Side-chain substitutions in a minibinder against SH3 domain-binding glutamic acid-rich-like protein 3

The target is human SH3 domain-binding glutamic acid-rich-like protein 3.

Target sequence: SGLRVYSTSVTGSREIKSQQSEVTRILDGKRIQYQLVDISQDNALRDEMRALAGNPKATPPQIVNGDQYCGDYELFVEAVEQNTLQEFLKLA

Starting binder sequence: QELSPEGRELLREAERLDAEYRAAMRSQRERRRAFFRRLDQIEDDELADRLAEKYEPQFNAERDSLLELQARINRMREAAQ

The two are predicted to dock like this:
């Protein structure tokens, strides 16, 4: 399996919490399976997320499929909005 | 490529509804973002949590309603063919 959602269980930002929650709520509602990766568990996970995103300042949520970067929250909701979520998630 | 007169009318209506859908979805996204960004400025954590709990379901319900409209628009496009 390749689909992962990088998140943090430790954040002071309600905006980040809301964004993470909306991503998982939509994926759950569409019955799309994914692994939730909590970057608060290990700095290596944060570094991994940022490397995949190609952005040293990237914050959760970030969505990847295997080694392919899908996007951040804004790109995710745009894909939902455009009915292109399957392509965005690279589920072919 | 050639649609019946009924198919053309249905497609025209679907595209009109799609424009309304896109505007409403953009508005919903902007209001949600502004709301949670404002909550991050509130010093009273209990109040901010209560406001999030009260209004997040409303944003979710609005988005779900718009996604159902999107599904309807897609059905209209399919039926037009």
């Amino acid at each position: 399996s390749g689909l992962r959602v990088y998140s943090t269980s430790v954040t002071g930002s309600r905006e980040i919490k809301s964004q993470q929650s909306e991503v998982t709520r939509i994926l759950d509602g569409k019955r799309i399976q994914y692994q939730l990766v909590d970057i608060s568990q290990d700095n290596a996970l944060r570094d991994e997320m940022r490397a995949l995103a190609g952005n040293p300042k990237a914050t959760p949520p970030q969505i990847v499929n295997g080694d392919q970067y899908c996007g951040d929250y804004e790109l995710f909701v745009e894909a939902v909005e455009q009915n292109t979520l399957q392509e965005f998630l690279k589920l072919a | 490529q050639e649609l019946s007169p009924e198919g053309r009318e249905l497609l025209r209506e679907a595209e009109r509804l799609d424009a309304e859908y896109r505007a409403a979805m953009r508005s919903q996204r902007e209001r949600r973002r502004a709301f949670f960004r404002r909550l991050d400025q509130i010093e009273d954590d209990e109040l901010a949590d209560r406001l999030a709990e009260k209004y997040e379901p409303q944003f979710n319900a609005e988005r779900d309603s718009l996604l159902e409209l999107q599904a309807r628009i897609n059905r209209m496009r399919e039926a037009a063919q």

All structures and binding effects described here are predicted by computation, not measured in a laboratory.

The first candidate changes R to Y at position 32, in the binder's first helix, and is predicted to be a slightly better binder than the starting template. Arginine forms a salt bridge with target E22 and a hydrogen bond with target S18. Tyrosine lies against both and bonds to the serine's backbone, so the fit of its ring may make up for the lost charge. This candidate becomes the template, on which further substitutions are made.

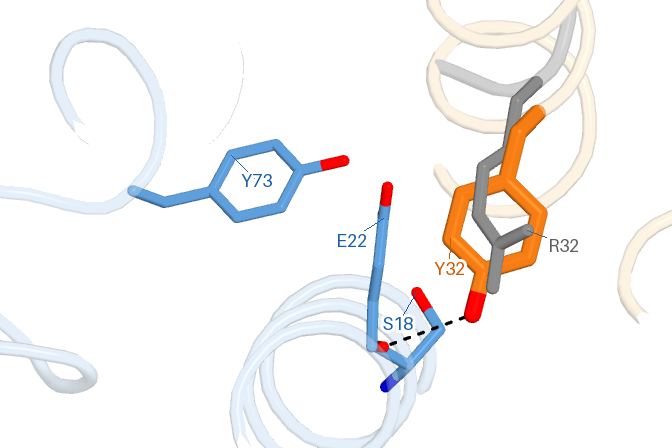
R to Y at position 32, with the old side chain gray, the new one orange and target S18, E22 and Y73 blue. Here and below, any dashes link polar atoms that lie close in one sampled model; the text goes by what most predictions agree on, which may be fewer bonds.

Against this template, R to Q at position 63, in the second helix, gives worse predicted binding. Glutamine still touches target I26 and hydrogen bonds to target E22 and R25, but the salt bridge to E22 is gone. That pairing seems to outweigh any repulsion between arginine and target R25. Binder R63 stays.

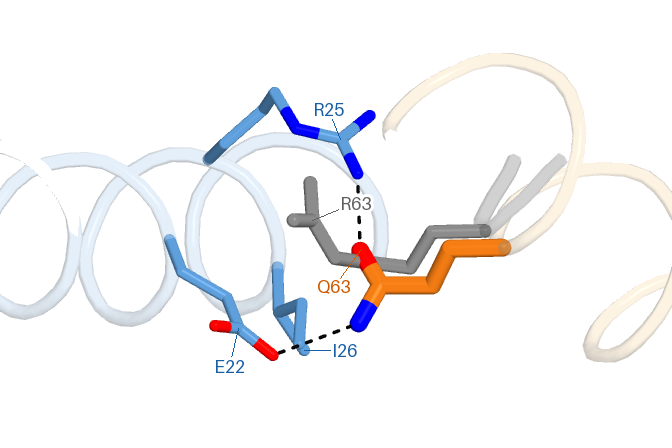
R to Q at position 63, beside target E22, R25 and I26.

With Q to I at position 70, predicted binding worsens sharply. Glutamine hydrogen bonds to target K30, N83 and the backbone of V80, which an isoleucine side chain cannot do. The candidate cannot be placed reliably on the target, so this explanation is an inference from the old contacts. Binder Q70 stays.

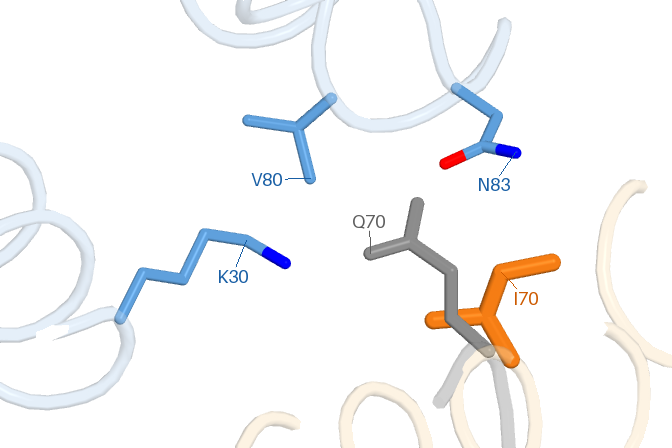
Q to I at position 70, with target K30, V80 and N83.

The candidate combining F to H at position 36, A to F at position 52 and R to L at position 63 is predicted to bind about as well as the template. Histidine gives up contact with target E15 and hydrogen bonds to target S18, while the new phenylalanine reaches target R14. Leucine rests on target E22 and I26 without a salt bridge. Gains and losses may cancel, and the template is unchanged.

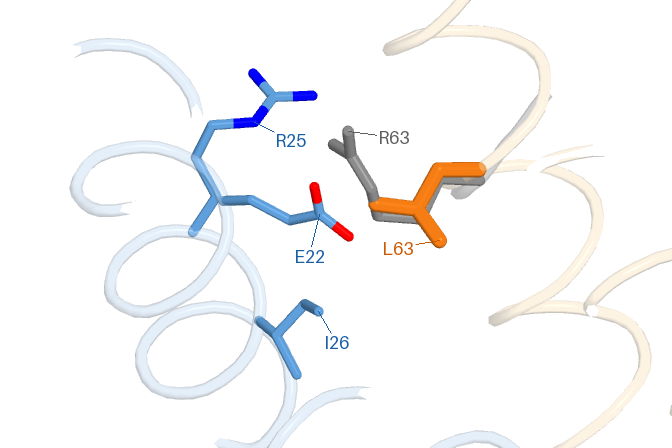
R to L at position 63, near target E22, R25 and I26.

Compared with the template, M to F at position 25, A to F at position 52 and N to L at position 60 together give roughly equivalent predicted binding. Binder F25 extends from target E81 to V80, binder F52 meets target R14 and K17, and binder L60 touches target E22 as well as R25. The added packing brings no clear benefit, which the contacts do not explain, and the candidate is set aside.

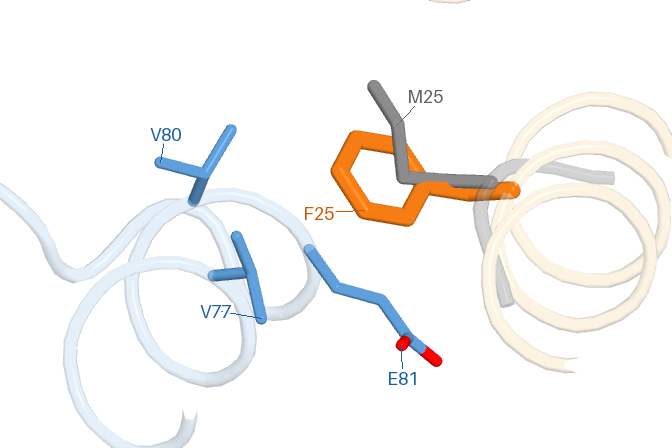
M to F at position 25, with target V77, V80 and E81.

Next come L to Q at position 11, R to Q at position 38 and A to F at position 52: predicted binding improves slightly. Positions 11 and 38 make no lasting contact with the target before or after. Phenylalanine lies against target R14 and S18, which alanine does not reach. Aromatic rings suit the flat end of arginine, although the ring's contribution is not isolated here. All three substitutions enter the template.

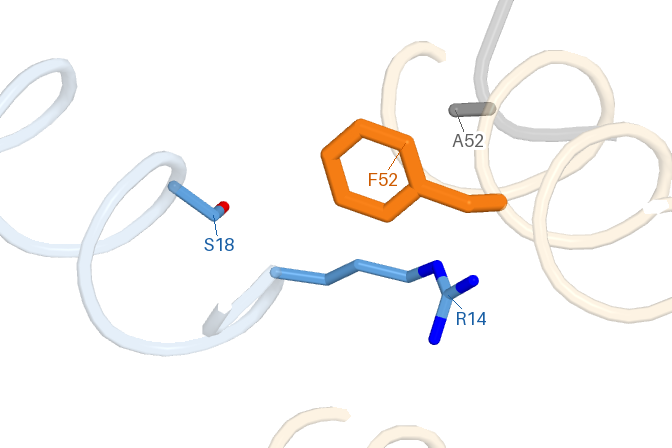
A to F at position 52, beside target R14 and S18.

The candidate with M to F at position 25, F to H at position 36 and N to L at position 60 is a slightly better predicted binder than the template. Binder F25 again adds target V80, histidine keeps only target E15 of the old ring's partners, and leucine settles against target E22, which asparagine only grazes. Broader nonpolar contact may help, but no single substitution can take the credit. All three are carried forward.

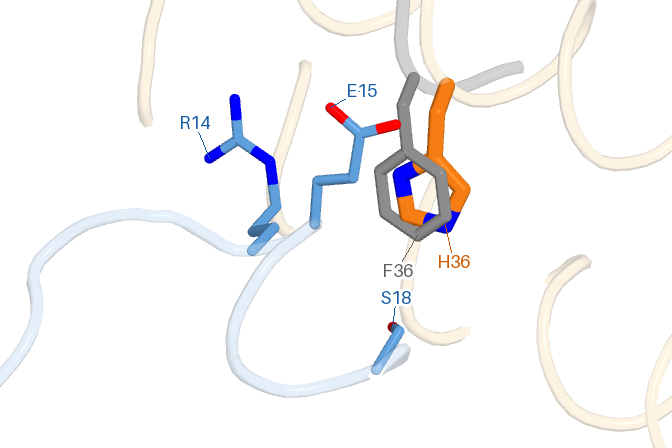
F to H at position 36, with target R14, E15 and S18.

Against the updated template, R to L at position 63 alone is computed to bind worse. Here arginine hydrogen bonds to target Y73, whereas leucine packs against target E22 and I26. Since glutamine also falls short, the site probably favors a long, positively charged side chain. The template keeps R63.

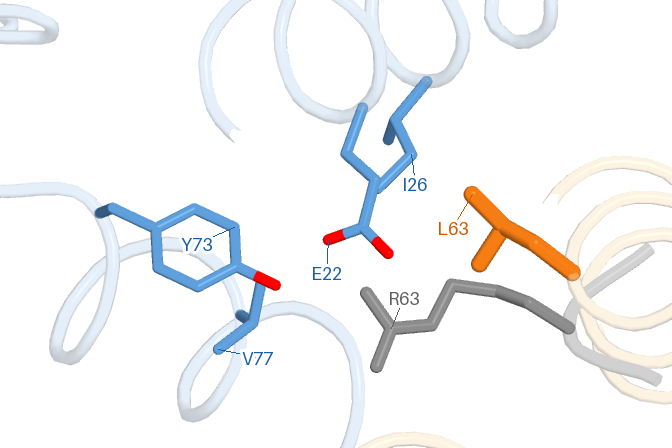
R to L at position 63, among target E22, I26, Y73 and V77.

With Y to M at position 21, F to L at position 25, R to K at position 33 and F to Y at position 52, predicted binding worsens greatly. Methionine loses tyrosine's contacts with target V80 and E81, leucine no longer reaches V80, and lysine only brushes target E74, arginine's salt bridge partner. Binder Y52 adds a hydrogen bond to target S18. Removing both rings beside target E81 is a plausible cause, and none of the four is kept.

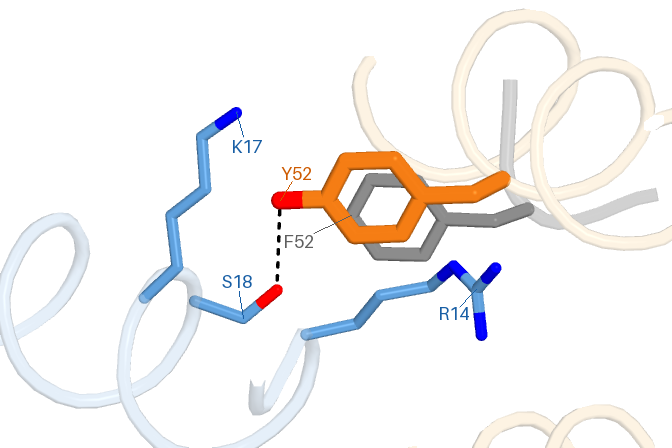
F to Y at position 52, near target R14, K17 and S18.

The candidate carrying Y to F at position 21, A to E at position 34, K to E at position 54 and R to W at position 77 is expected to bind about as well as the template. Phenylalanine loses the hydrogen bond to the backbone of target V80 but stays on target E81, suggesting that the hydroxyl is dispensable. Positions 34 and 54 have no steady target partner, and either residue at 77 only grazes target N83. The template stands.

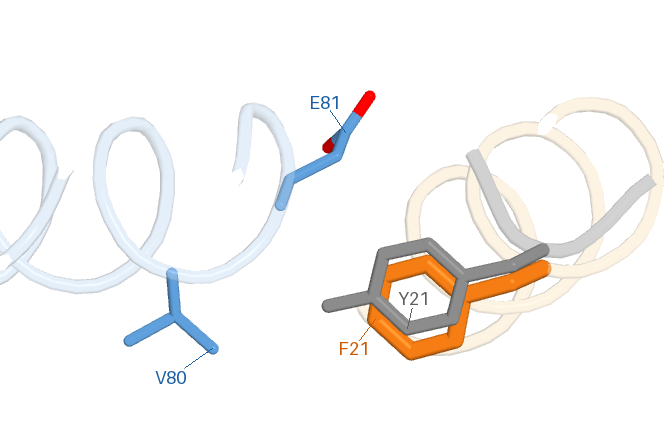
Y to F at position 21, with target V80 and E81.

Relative to the template, R to K at position 29, F to D at position 52 and Q to E at position 70 give far worse predicted binding. Lysine keeps the salt bridges to target E78 and E81 but loses E74, and aspartate abandons the ring's contact with target R14. Glutamate pairs with target K30 but loses the hydrogen bonds to target N83 and the V80 backbone. Any of these losses could matter, and all three substitutions are dropped.

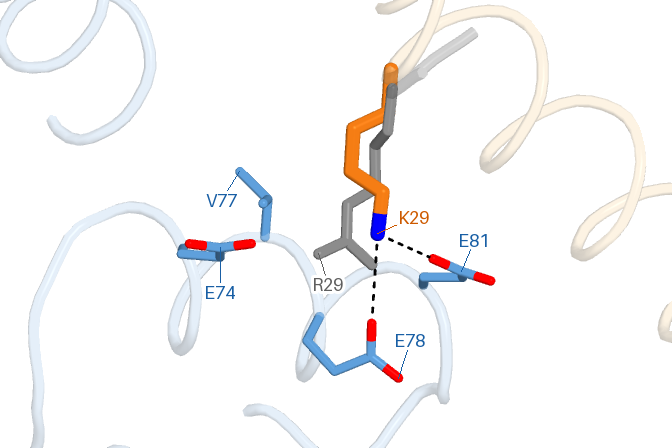
R to K at position 29, with target E74, V77, E78 and E81.

The next substitution is the reversal H to F at position 36: predicted binding holds about level. Phenylalanine touches target R14 and S18 in addition to E15, yet the wider contact brings no clear advantage. Either ring appears acceptable, and the template keeps H36.

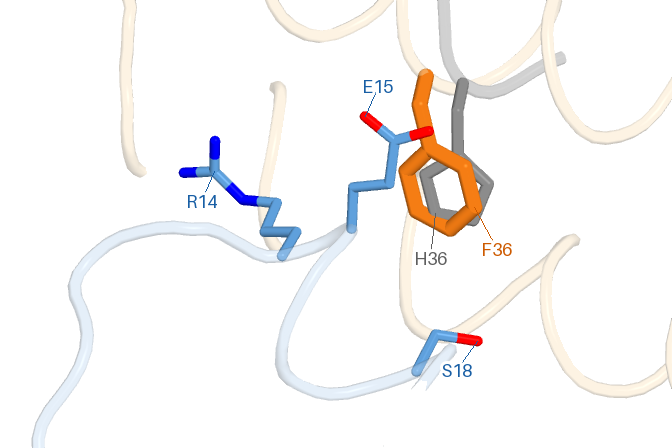
H to F at position 36, beside target R14, E15 and S18.

The candidate with E to D at position 15, Y to F at position 21, Q to Y at position 28 and E to Q at position 56 is predicted to be a better binder than the template. Binder Y28 lies against target E22 and hydrogen bonds to it, where glutamine has no steady contact. Binder Q56 keeps a hydrogen bond to target S18 while shedding a negative charge, binder F21 stays on target E81, and position 15 remains out of contact. The new tyrosine is a likely contributor, though it is not tested alone. All four join the template.

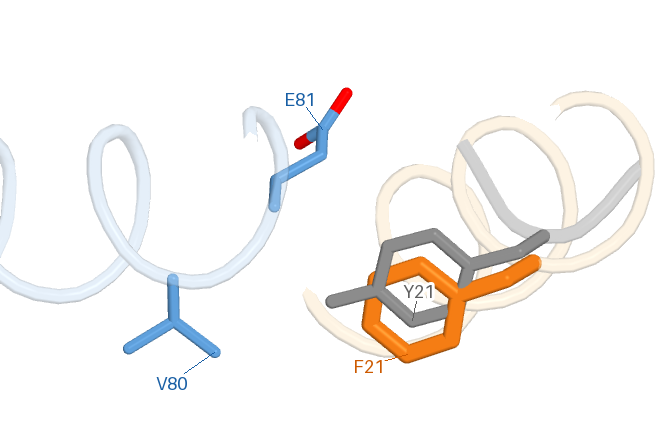
Y to F at position 21, next to target V80 and E81.

Against this template, R to Y at position 77 is about equivalent in predicted binding. Both side chains scarcely reach target N83, so this position probably lies too far toward the rim to matter much. Binder R77 remains.

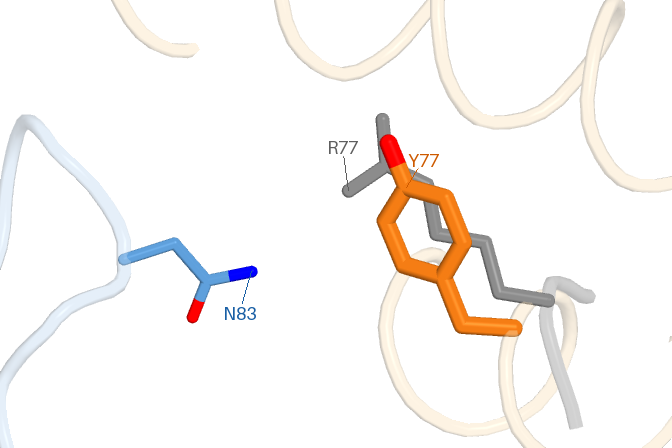
R to Y at position 77, with target N83.

With R to K at position 33, predicted binding holds. Lysine preserves the salt bridge to target E74, so either positive residue seems to serve. This also suggests that it is not the main cause of the large loss in the earlier candidate containing it. The template keeps R33.

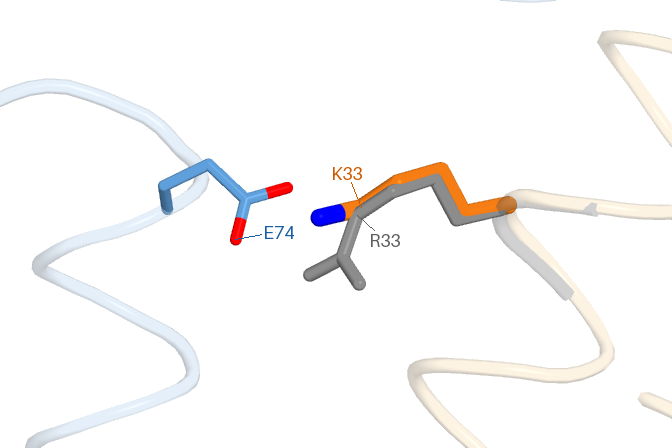
R to K at position 33, beside target E74.

The candidate combining F to R at position 25, R to V at position 29, D to N at position 40 and D to I at position 45 is a far worse predicted binder than the template. No reliable bound arrangement emerges. In the template, F25 covers target V77, V80 and E81, R29 pairs with target E74, E78 and E81, and D45 pairs with target R14. Losing these side chains probably outweighs any relief from neutralizing binder D40 near target E15. The candidate is discarded.

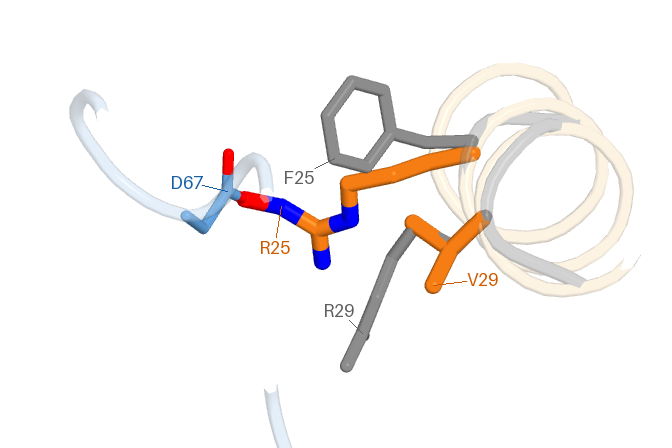
F to R at position 25 and R to V at position 29, with the old binder overlaid on the new pose and target D67 drawn.

Compared with the template, R to K at position 26 gives much the same predicted binding. Lysine still touches target E81 but lacks arginine's salt bridges to target E78 and E81. These may be expendable because binder R29 engages the same glutamates. Binder R26 is retained.

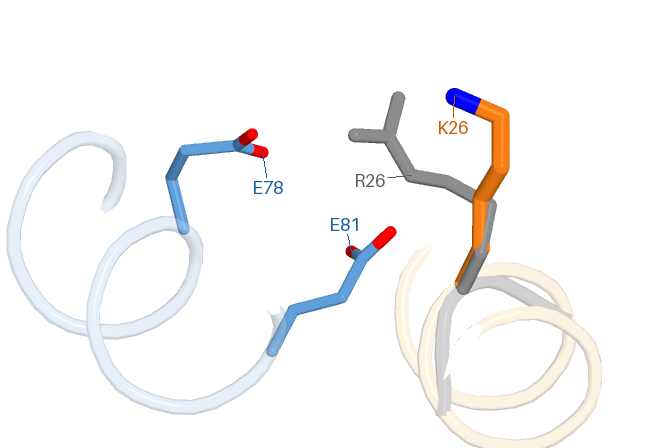
R to K at position 26, near target E78 and E81.

With F to N at position 25, predicted binding worsens greatly. Asparagine touches and hydrogen bonds to target E81 but loses the ring's contacts with target V77 and V80, and binder Y28 loses its hydrogen bond to target E22. Methionine serves in earlier templates without reaching those valines, so the likely problem is a small polar residue in place of a large nonpolar one. Binder F25 stays.

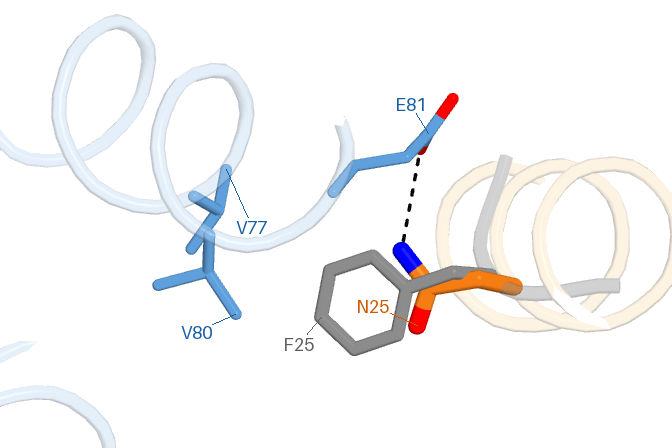
F to N at position 25, with target V77, V80 and E81.

The best design overall is the template that now stands, carrying Q11, D15, F21, F25, Y28, Y32, H36, Q38, F52, Q56 and L60. It is predicted to bind far better than the starting design, and its interface is modelled with confidence.

Final binder sequence: QELSPEGRELQREADRLDAEFRAAFRSYRERYRAFHRQLDQIEDDELADRLFEKYQPQFLAERDSLLELQARINRMREAAQ

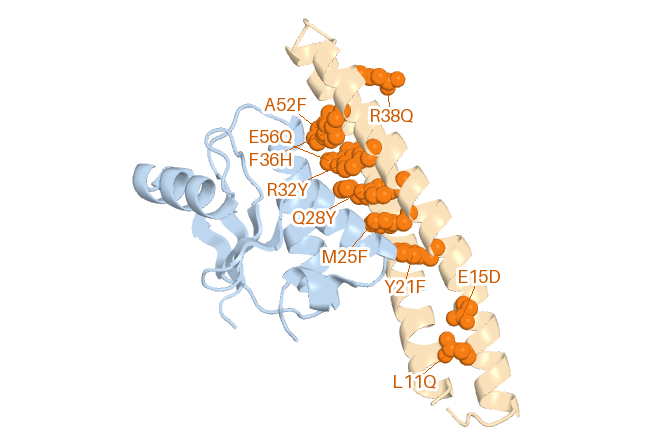
The final complex, with the target pale blue, the binder pale orange and side chains that differ from the start as orange spheres.

The predictions favor a binder that meets the target's acidic helix, from E74 to E81, with rings and positive charges. Phenylalanine at binder position 25 covers the valines, with an aromatic residue at 21 and arginine at 29 alongside it, while 26 and 33 accept arginine or lysine. Along the target helix from R14 to E22, they favor tyrosine at binder position 32 and accept histidine or phenylalanine at 36. Tyrosine at 28 and phenylalanine at 52 are supported only within groups of substitutions, and binder D45 and D49 supply the negative partners for target R14. In the binder's second helix, they favor arginine at 63 and the hydrogen-bonding glutamine at 70.

The clearest choices to avoid, on these predictions, are a small polar residue at 25, a neutral residue at 63 and a nonpolar residue at 70. Grouped substitutions also caution against removing the rings at 21 and 25 together, shortening the side chain at 29, or stripping target R14 of its partners.